# Mutating a nanobody against riboflavin synthase

The target is riboflavin synthase from an Actinomycetota bacterium.

Target sequence: MFTGIVEELGRVVTREGSRLRIAATTVLEDSEMGASIAVNGCCLTLVATDSSSWWEADVSAETYSRTNLGSLSPGDPVNLERPMALEVDGVAG

Starting nanobody, numbered sequentially rather than by an antibody scheme: QVQLQESGGGLVQAGGSLRLSCAASGSISSSLLHTWYRQAPGKQREWVATMVKGGGTHYASSVEGRFTLSRDNAKNTVYLQMNSLKPEDTAVYYCNLWNTGSDYWGQGTQVTVSS

In silico complex, binder last:
């Protein structure tokens, strides 16, 4: 669940075809492969990361055309937000 | 604050090589991105190449295979090796060092490639 509160200001590393690489630190602290991260309010899926300094999403042509993500260039700042974590302890879920 | 000093620009004939340096006044080992941009007269600034923390590199399609980034953390310096230069590579080249919350730019160094 996204709250709309910008958590971190990241920076576009590259945008090459469907692959968008973004430099970040805070949003990567607890992110796993397949995690969702909002980029300028657009929910994207983490498909690669070094777990500390960058992550990548695979962005469809449709998503590029429907959002402002298609205008991003390397070096552009982006607003980042993680969804609220669902804390599931082994007892009470 | 980090200061960046670019060097290595100049005049070179087409097909030639230049190596640009971007020396930082402080440690660069913790920096997230080291990026080169270029700007030709009357054109918008163009992304050229980026090195991420950890050493991964990315290049604009117009320079891929001809330009190579490298880094020497002991000297706090990032390099752009430019081979097989073309007149279209003529521009002022700027280095940029970025962390979350910090955005540092050099003054630019002129590269002129004659035909």
């Amino acid at each position: 669940m996204f709250t709309g509160i910008v958590e971190e200001l990241g920076r576009v590393v590259t945008r090459e075809g469907s692959r968008l690489r973004i430099a970040a630190t805070t949003v990567l602290e607890d992110s796993e492969m397949g995690a969702s991260i909002a980029v300028n309010g657009c929910c994207l899926t983490l498909v690669a990361t070094d777990s500390s300094s960058w992550w990548e999403a695979d962005v469809s042509a449709e998503t590029y055309s429907r959002t402002n993500l298609g205008s991003l260039s390397p070096g552009d700042p982006v607003n980042l937000e993680r969804p609220m974590a669902l804390e599931v302890d082994g007892v009470a879920g | 604050q980090v200061q960046l000093q670019e060097s290595g620009g100049g005049l070179v004939q087409a097909g030639g090589s230049l190596r640009l340096s971007c020396a930082a006044s402080g440690s660069i080992s913790s920096s997230l991105l080291h990026t080169w941009y270029r700007q030709a007269p009357g054109k918008q600034r163009e992304w050229v190449a980026t090195m991420v923390k950890g050493g991964g590199t990315h290049y604009a399609s117009s320079v891929e295979g001809r330009f190579t980034l490298s880094r020497d953390n002991a000297k706090n310096t990032v390099y752009l090796q430019m081979n097989s230069l073309k007149p279209e590579d003529t521009a002022v080249y700027y280095c940029n060092l970025w962390n979350t919350g910090s955005d540092y730019w050099g003054q630019g160094t002129q590269v002129t490639v004659s035909s």

All structures and binding outcomes here are computed predictions, with nothing measured in the lab.

## Variant 1: K to P at position 53

The binder's K53, in CDR2, only grazes the target's S53. With proline there, the variant ranks far below the starting design, and the nanobody cannot be placed reliably. So little contact is at stake that proline's restricted backbone is the likelier cause.

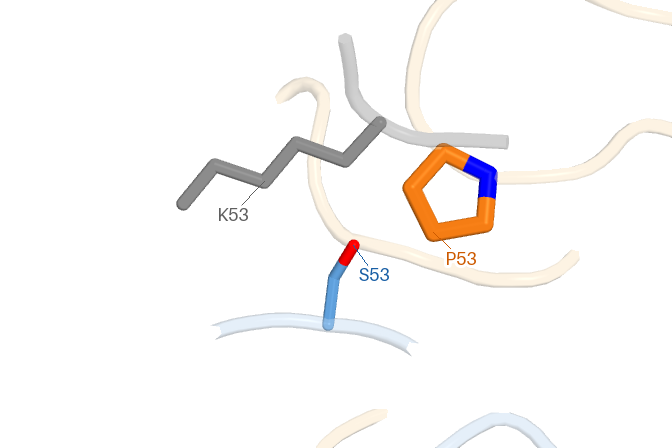
K to P at position 53 beside target S53, with the old side chain gray, the new one orange and the target blue. The close-ups each come from a single predicted structure, whose polar contacts are dashed; the discussion ignores those that don't recur across predictions.

## Variant 2: W to R at position 98, T to V at position 100

In CDR3, W98 lies against target G10, R11 and A23, while T100 touches target E8. The pair scores far below the start and yields no dependable pose. Replacing an aromatic ring with a positive charge beside target R11 looks costly, though the two mutations are not separated.

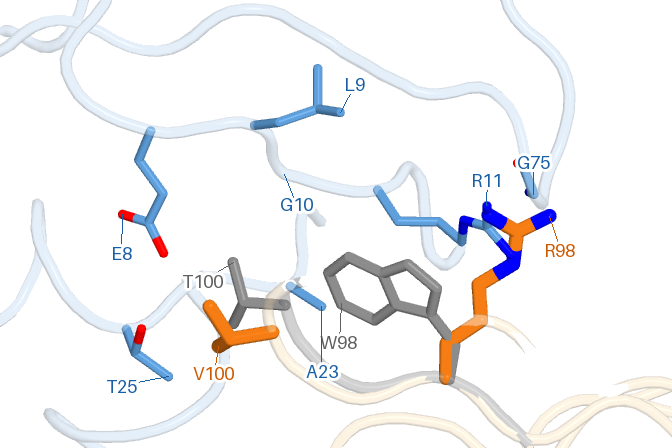
W to R at position 98 and T to V at position 100, overlaid on the earlier pose near target E8, G10, R11 and A23.

## Variant 3: D to T at position 103

D103 in CDR3 forms a salt bridge with target R11. Threonine ranks far lower than the start, leaving the binding mode uncertain. A neutral side chain cannot replace that charge pair, which probably helps anchor the loop.

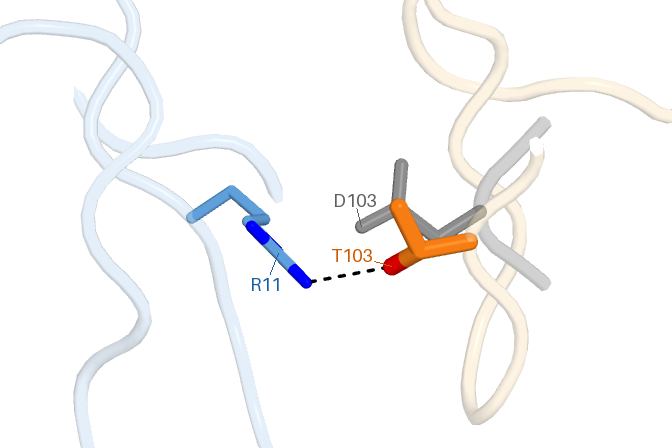
D to T at position 103, with target R11.

## Variant 4: V to T at position 52

V52 in CDR2 brushes target V13 and W54. The variant scores above the start and becomes the running best. T52 keeps only a light touch on V13. A polar group of similar size may suit this lightly contacting spot, but the contacts do not explain the gain.

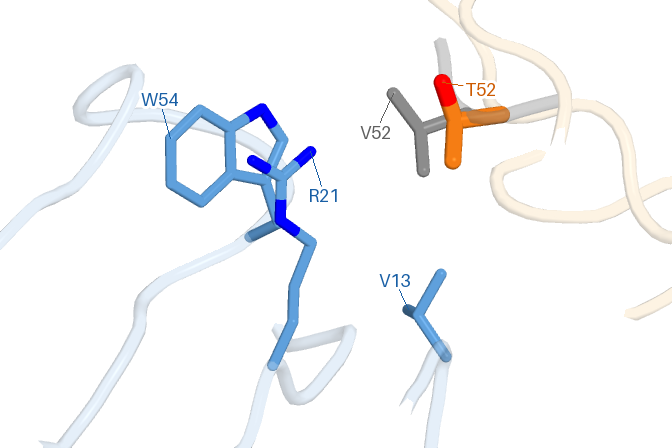
V to T at position 52, with target V13, R21 and W54.

## Variant 5: L to Y at position 32

L32 in CDR1 rests against target T25 and S53. Tyrosine falls far below the running best, and no trustworthy complex emerges. Its larger, rigid ring may not fit where leucine does.

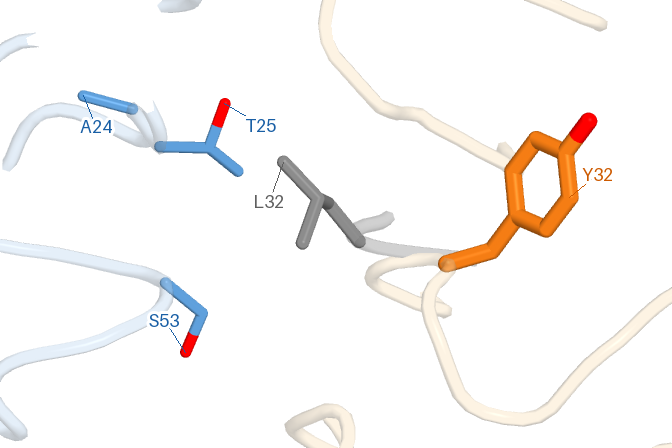
L to Y at position 32, with target A24, T25 and S53.

## Variant 6: L to P at position 33, H to K at position 58

L33 in CDR1 covers target R11, V13 and A23, and H58 in CDR2 meets target V13 and T14. Together the mutations rank far lower, without a settled pose. Proline could both remove nonpolar packing and distort CDR1, but this variant alone cannot assign blame.

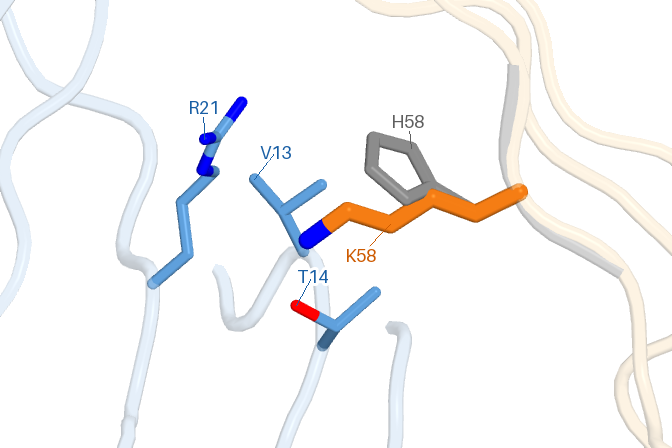
H to K at position 58, overlaid on the earlier pose near target V13, T14 and R21.

## Variant 7: H to L at position 34, T to I at position 100

H34 in CDR1 has no consistent target contact, while T100 touches target E8 and hydrogen-bonds to target T25. This variant ranks higher, so both mutations carry forward.

I100 packs against E8 and T25, and the binder's framework W47 gains contact with target T14. Better packing at position 100 or an internal effect of L34 could be responsible.

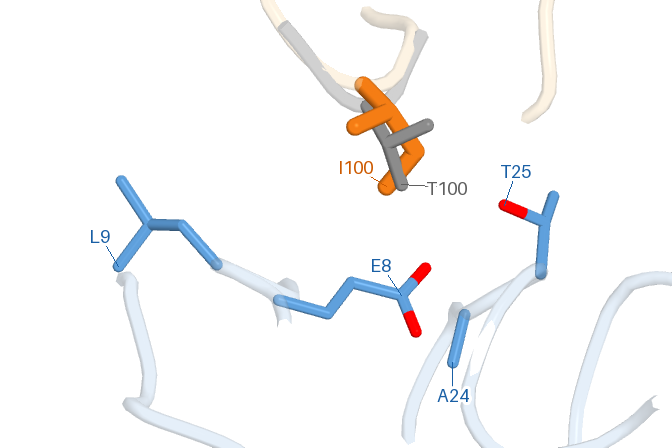
T to I at position 100, with target E8, L9, A24 and T25.

## Variant 8: H to K at position 58

In the running best, H58 sits against target V13, T14 and R21. Lysine scores above it and is kept.

K58 retains the T14 contact and forms a salt bridge with target E16, which apparently outweighs having the positive R21 nearby. This also points toward the proline as the problem in variant 6, although the background has since changed.

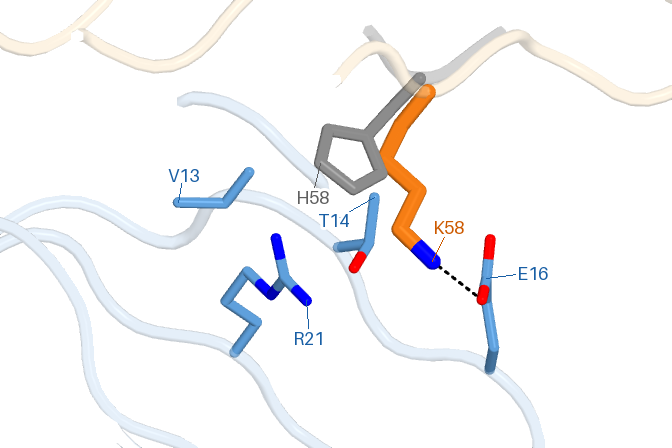
H to K at position 58, with target V13, T14, E16 and R21.

## Variant 9: G to R at position 101

G101 in CDR3 makes no lasting contact with the target. Arginine here ranks far lower. It finds no target partner either, and the binder's N96 loses a hydrogen bond to target R11. The loop may shift, but the contacts alone do not account for so large a drop.

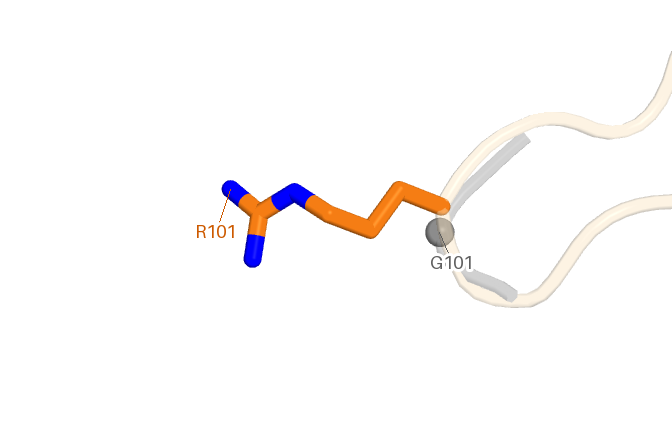
G to R at position 101, with no target residue close enough to draw.

## Variant 10: L to Y at position 33, K to R at position 58

L33 contacts target R11, V13 and A23, while K58 touches target T14 and pairs with E16. The result scores far below the running best, with no reliable placement. Since arginine preserves the charge, crowding by tyrosine is the more plausible cause, though neither is tested alone.

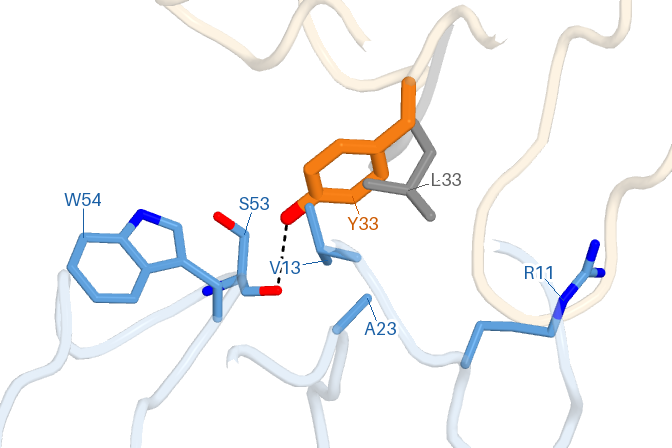
L to Y at position 33, with target R11, V13, A23, S53 and W54.

## Variant 11: T to P at position 50, K to R at position 53

Both CDR2 residues make only glancing contact, T50 with target V13 and K53 with target S53. The variant ranks far lower and its pose is unresolved. Proline may disrupt the strand leading into the loop, though arginine could contribute too.

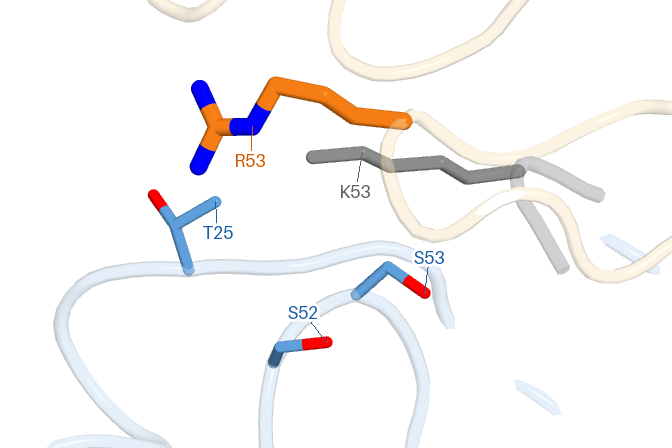
K to R at position 53, with target T25, S52 and S53.

## Variant 12: I to Q at position 100

I100 lies against target E8 and T25. Glutamine ranks about level, so isoleucine stays. Q100 hydrogen-bonds to E8, T25 and the backbone of target L9. Those bonds may only just repay the cost of taking polar groups out of water.

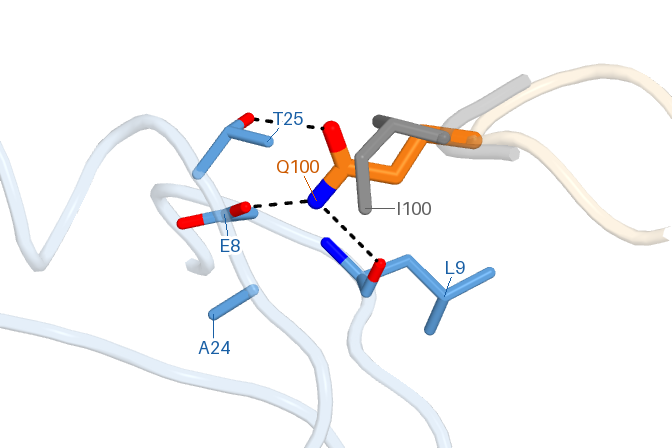
I to Q at position 100, with target E8, L9, A24 and T25.

## Variant 13: N to S at position 99

N99 in CDR3 has no regular partner on the target. The ranking is essentially unchanged, and serine is not adopted. It has no partner either, which fits the lack of effect.

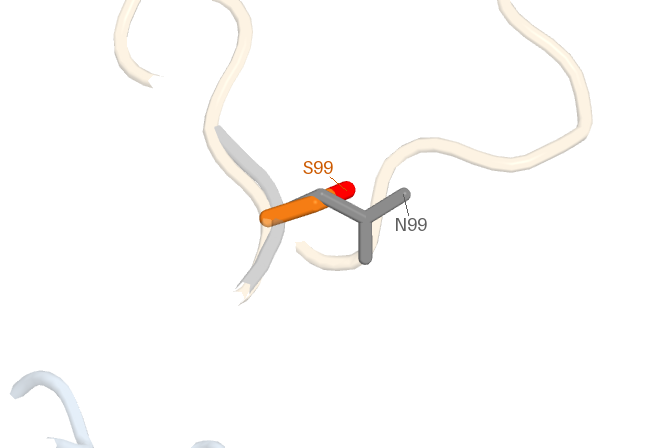
N to S at position 99, with no target residue within drawing range.

## Variant 14: L to G at position 33

L33 spans target R11, V13 and A23. Glycine scores far below the running best and gives no convincing pose. This mutation isolates position 33, suggesting that leucine's packing, its firmer backbone or both are needed.

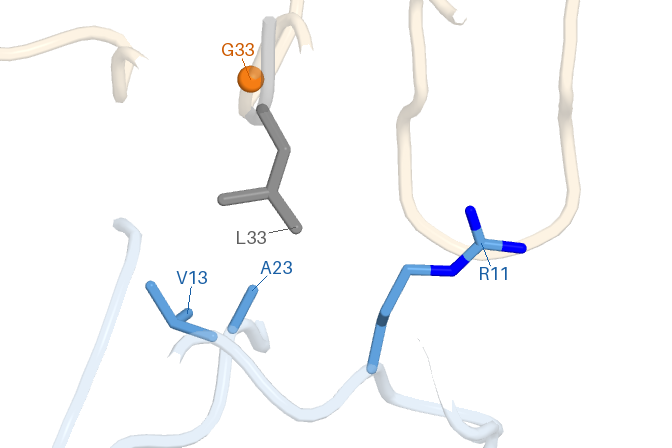
L to G at position 33, overlaid on the earlier pose near target R11, V13 and A23.

## Variant 15: I to Q at position 100, G to R at position 101

I100 touches target E8 and T25, while G101 has no stable contact. Combined, the mutations rank higher, and both enter the running best.

Q100 hydrogen-bonds to target E8, T25 and the L9 backbone, while R101 remains unpartnered. Binder L32, T52 and W98 gain packing on target A24, V13 and L9, respectively. W98 loses target A23, and N96 loses its bond to target R11.

On this same background, Q100 alone changes little and R101 alone ranks far lower, so the gain belongs to the combination, perhaps through a reseated CDR3. Losing the N96 bond is evidently tolerable.

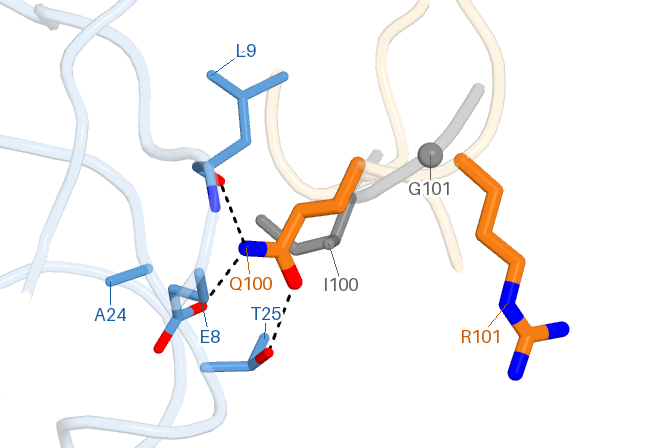
I to Q at position 100 and G to R at position 101, with target E8, L9, A24 and T25.

## Variant 16: D to P at position 103

D103 still pairs with target R11. Proline ranks far lower, with no credible docked arrangement. As with threonine, the lost charge is the likely cause, possibly compounded by backbone strain.

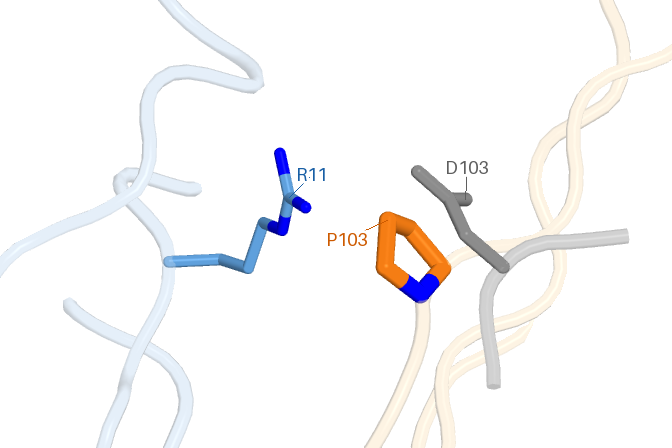
D to P at position 103, with target R11.

## Variant 17: S to N at position 30, T to S at position 50

S30 in CDR1 has no persistent contact, and T50 skims target V13. The variant scores about even with the running best and is not kept.

S50 still skims V13. Binder T52 and the G54 backbone gain hydrogen bonds to target S53, and K58 reaches V13, but T52 loses its packing on V13 and L33 loses target A23. These changes may cancel out.

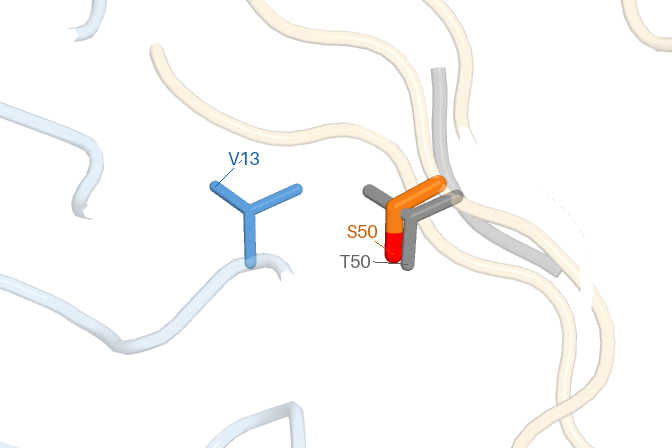
T to S at position 50, with target V13.

## Variant 18: T to S at position 50, N to S at position 99

T50 lightly touches target V13, and N99 lacks a steady partner. This pair ranks lower and is dropped.

Neither position changes its contacts, but binder L32, L33 and W98 lose packing on target A24, A23 and L9, respectively. Two mutations tolerated in other settings seem to loosen the interface indirectly here.

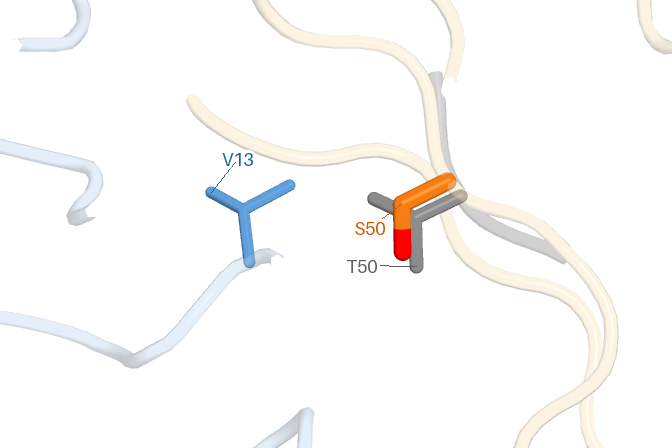
T to S at position 50, next to target V13.

## The final design and what the target wants

Variant 15 is the overall best, ranking far above the start with a confidently predicted interface. It carries L34, T52, K58, Q100 and R101.

Final sequence: QVQLQESGGGLVQAGGSLRLSCAASGSISSSLLLTWYRQAPGKQREWVATMTKGGGTKYASSVEGRFTLSRDNAKNTVYLQMNSLKPEDTAVYYCNLWNQRSDYWGQGTQVTVSS

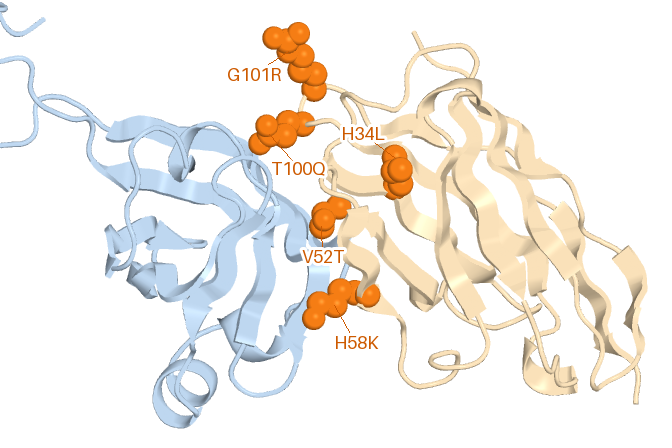
The final complex, with the target pale blue, the binder pale orange and the mutated side chains as orange spheres.

The predictions favor nonpolar packing in the middle of the site: leucine at binder position 32 against target A23, A24, T25 and S53, leucine at 33 against R11 and A23, and tryptophan at 98 across L9, G10 and R11. Binder W47 extends this to target T14 and P74, and a small threonine at 52 fits target V13 and W54.

Around that packing, they favor matched polar groups: aspartate at 103 for target R11, lysine at 58 for target E16, and glutamine at 100 for target E8, T25 and the L9 backbone. Glutamine outranks isoleucine only alongside binder R101.

The predictions argue against removing the acid at 103, putting tyrosine at 32, stripping the side chain at 33 or adding R101 without Q100. Tyrosine at 33 and arginine at 98 are also suspect, though each appears only with a second mutation. Every variant that introduces proline ranks far lower.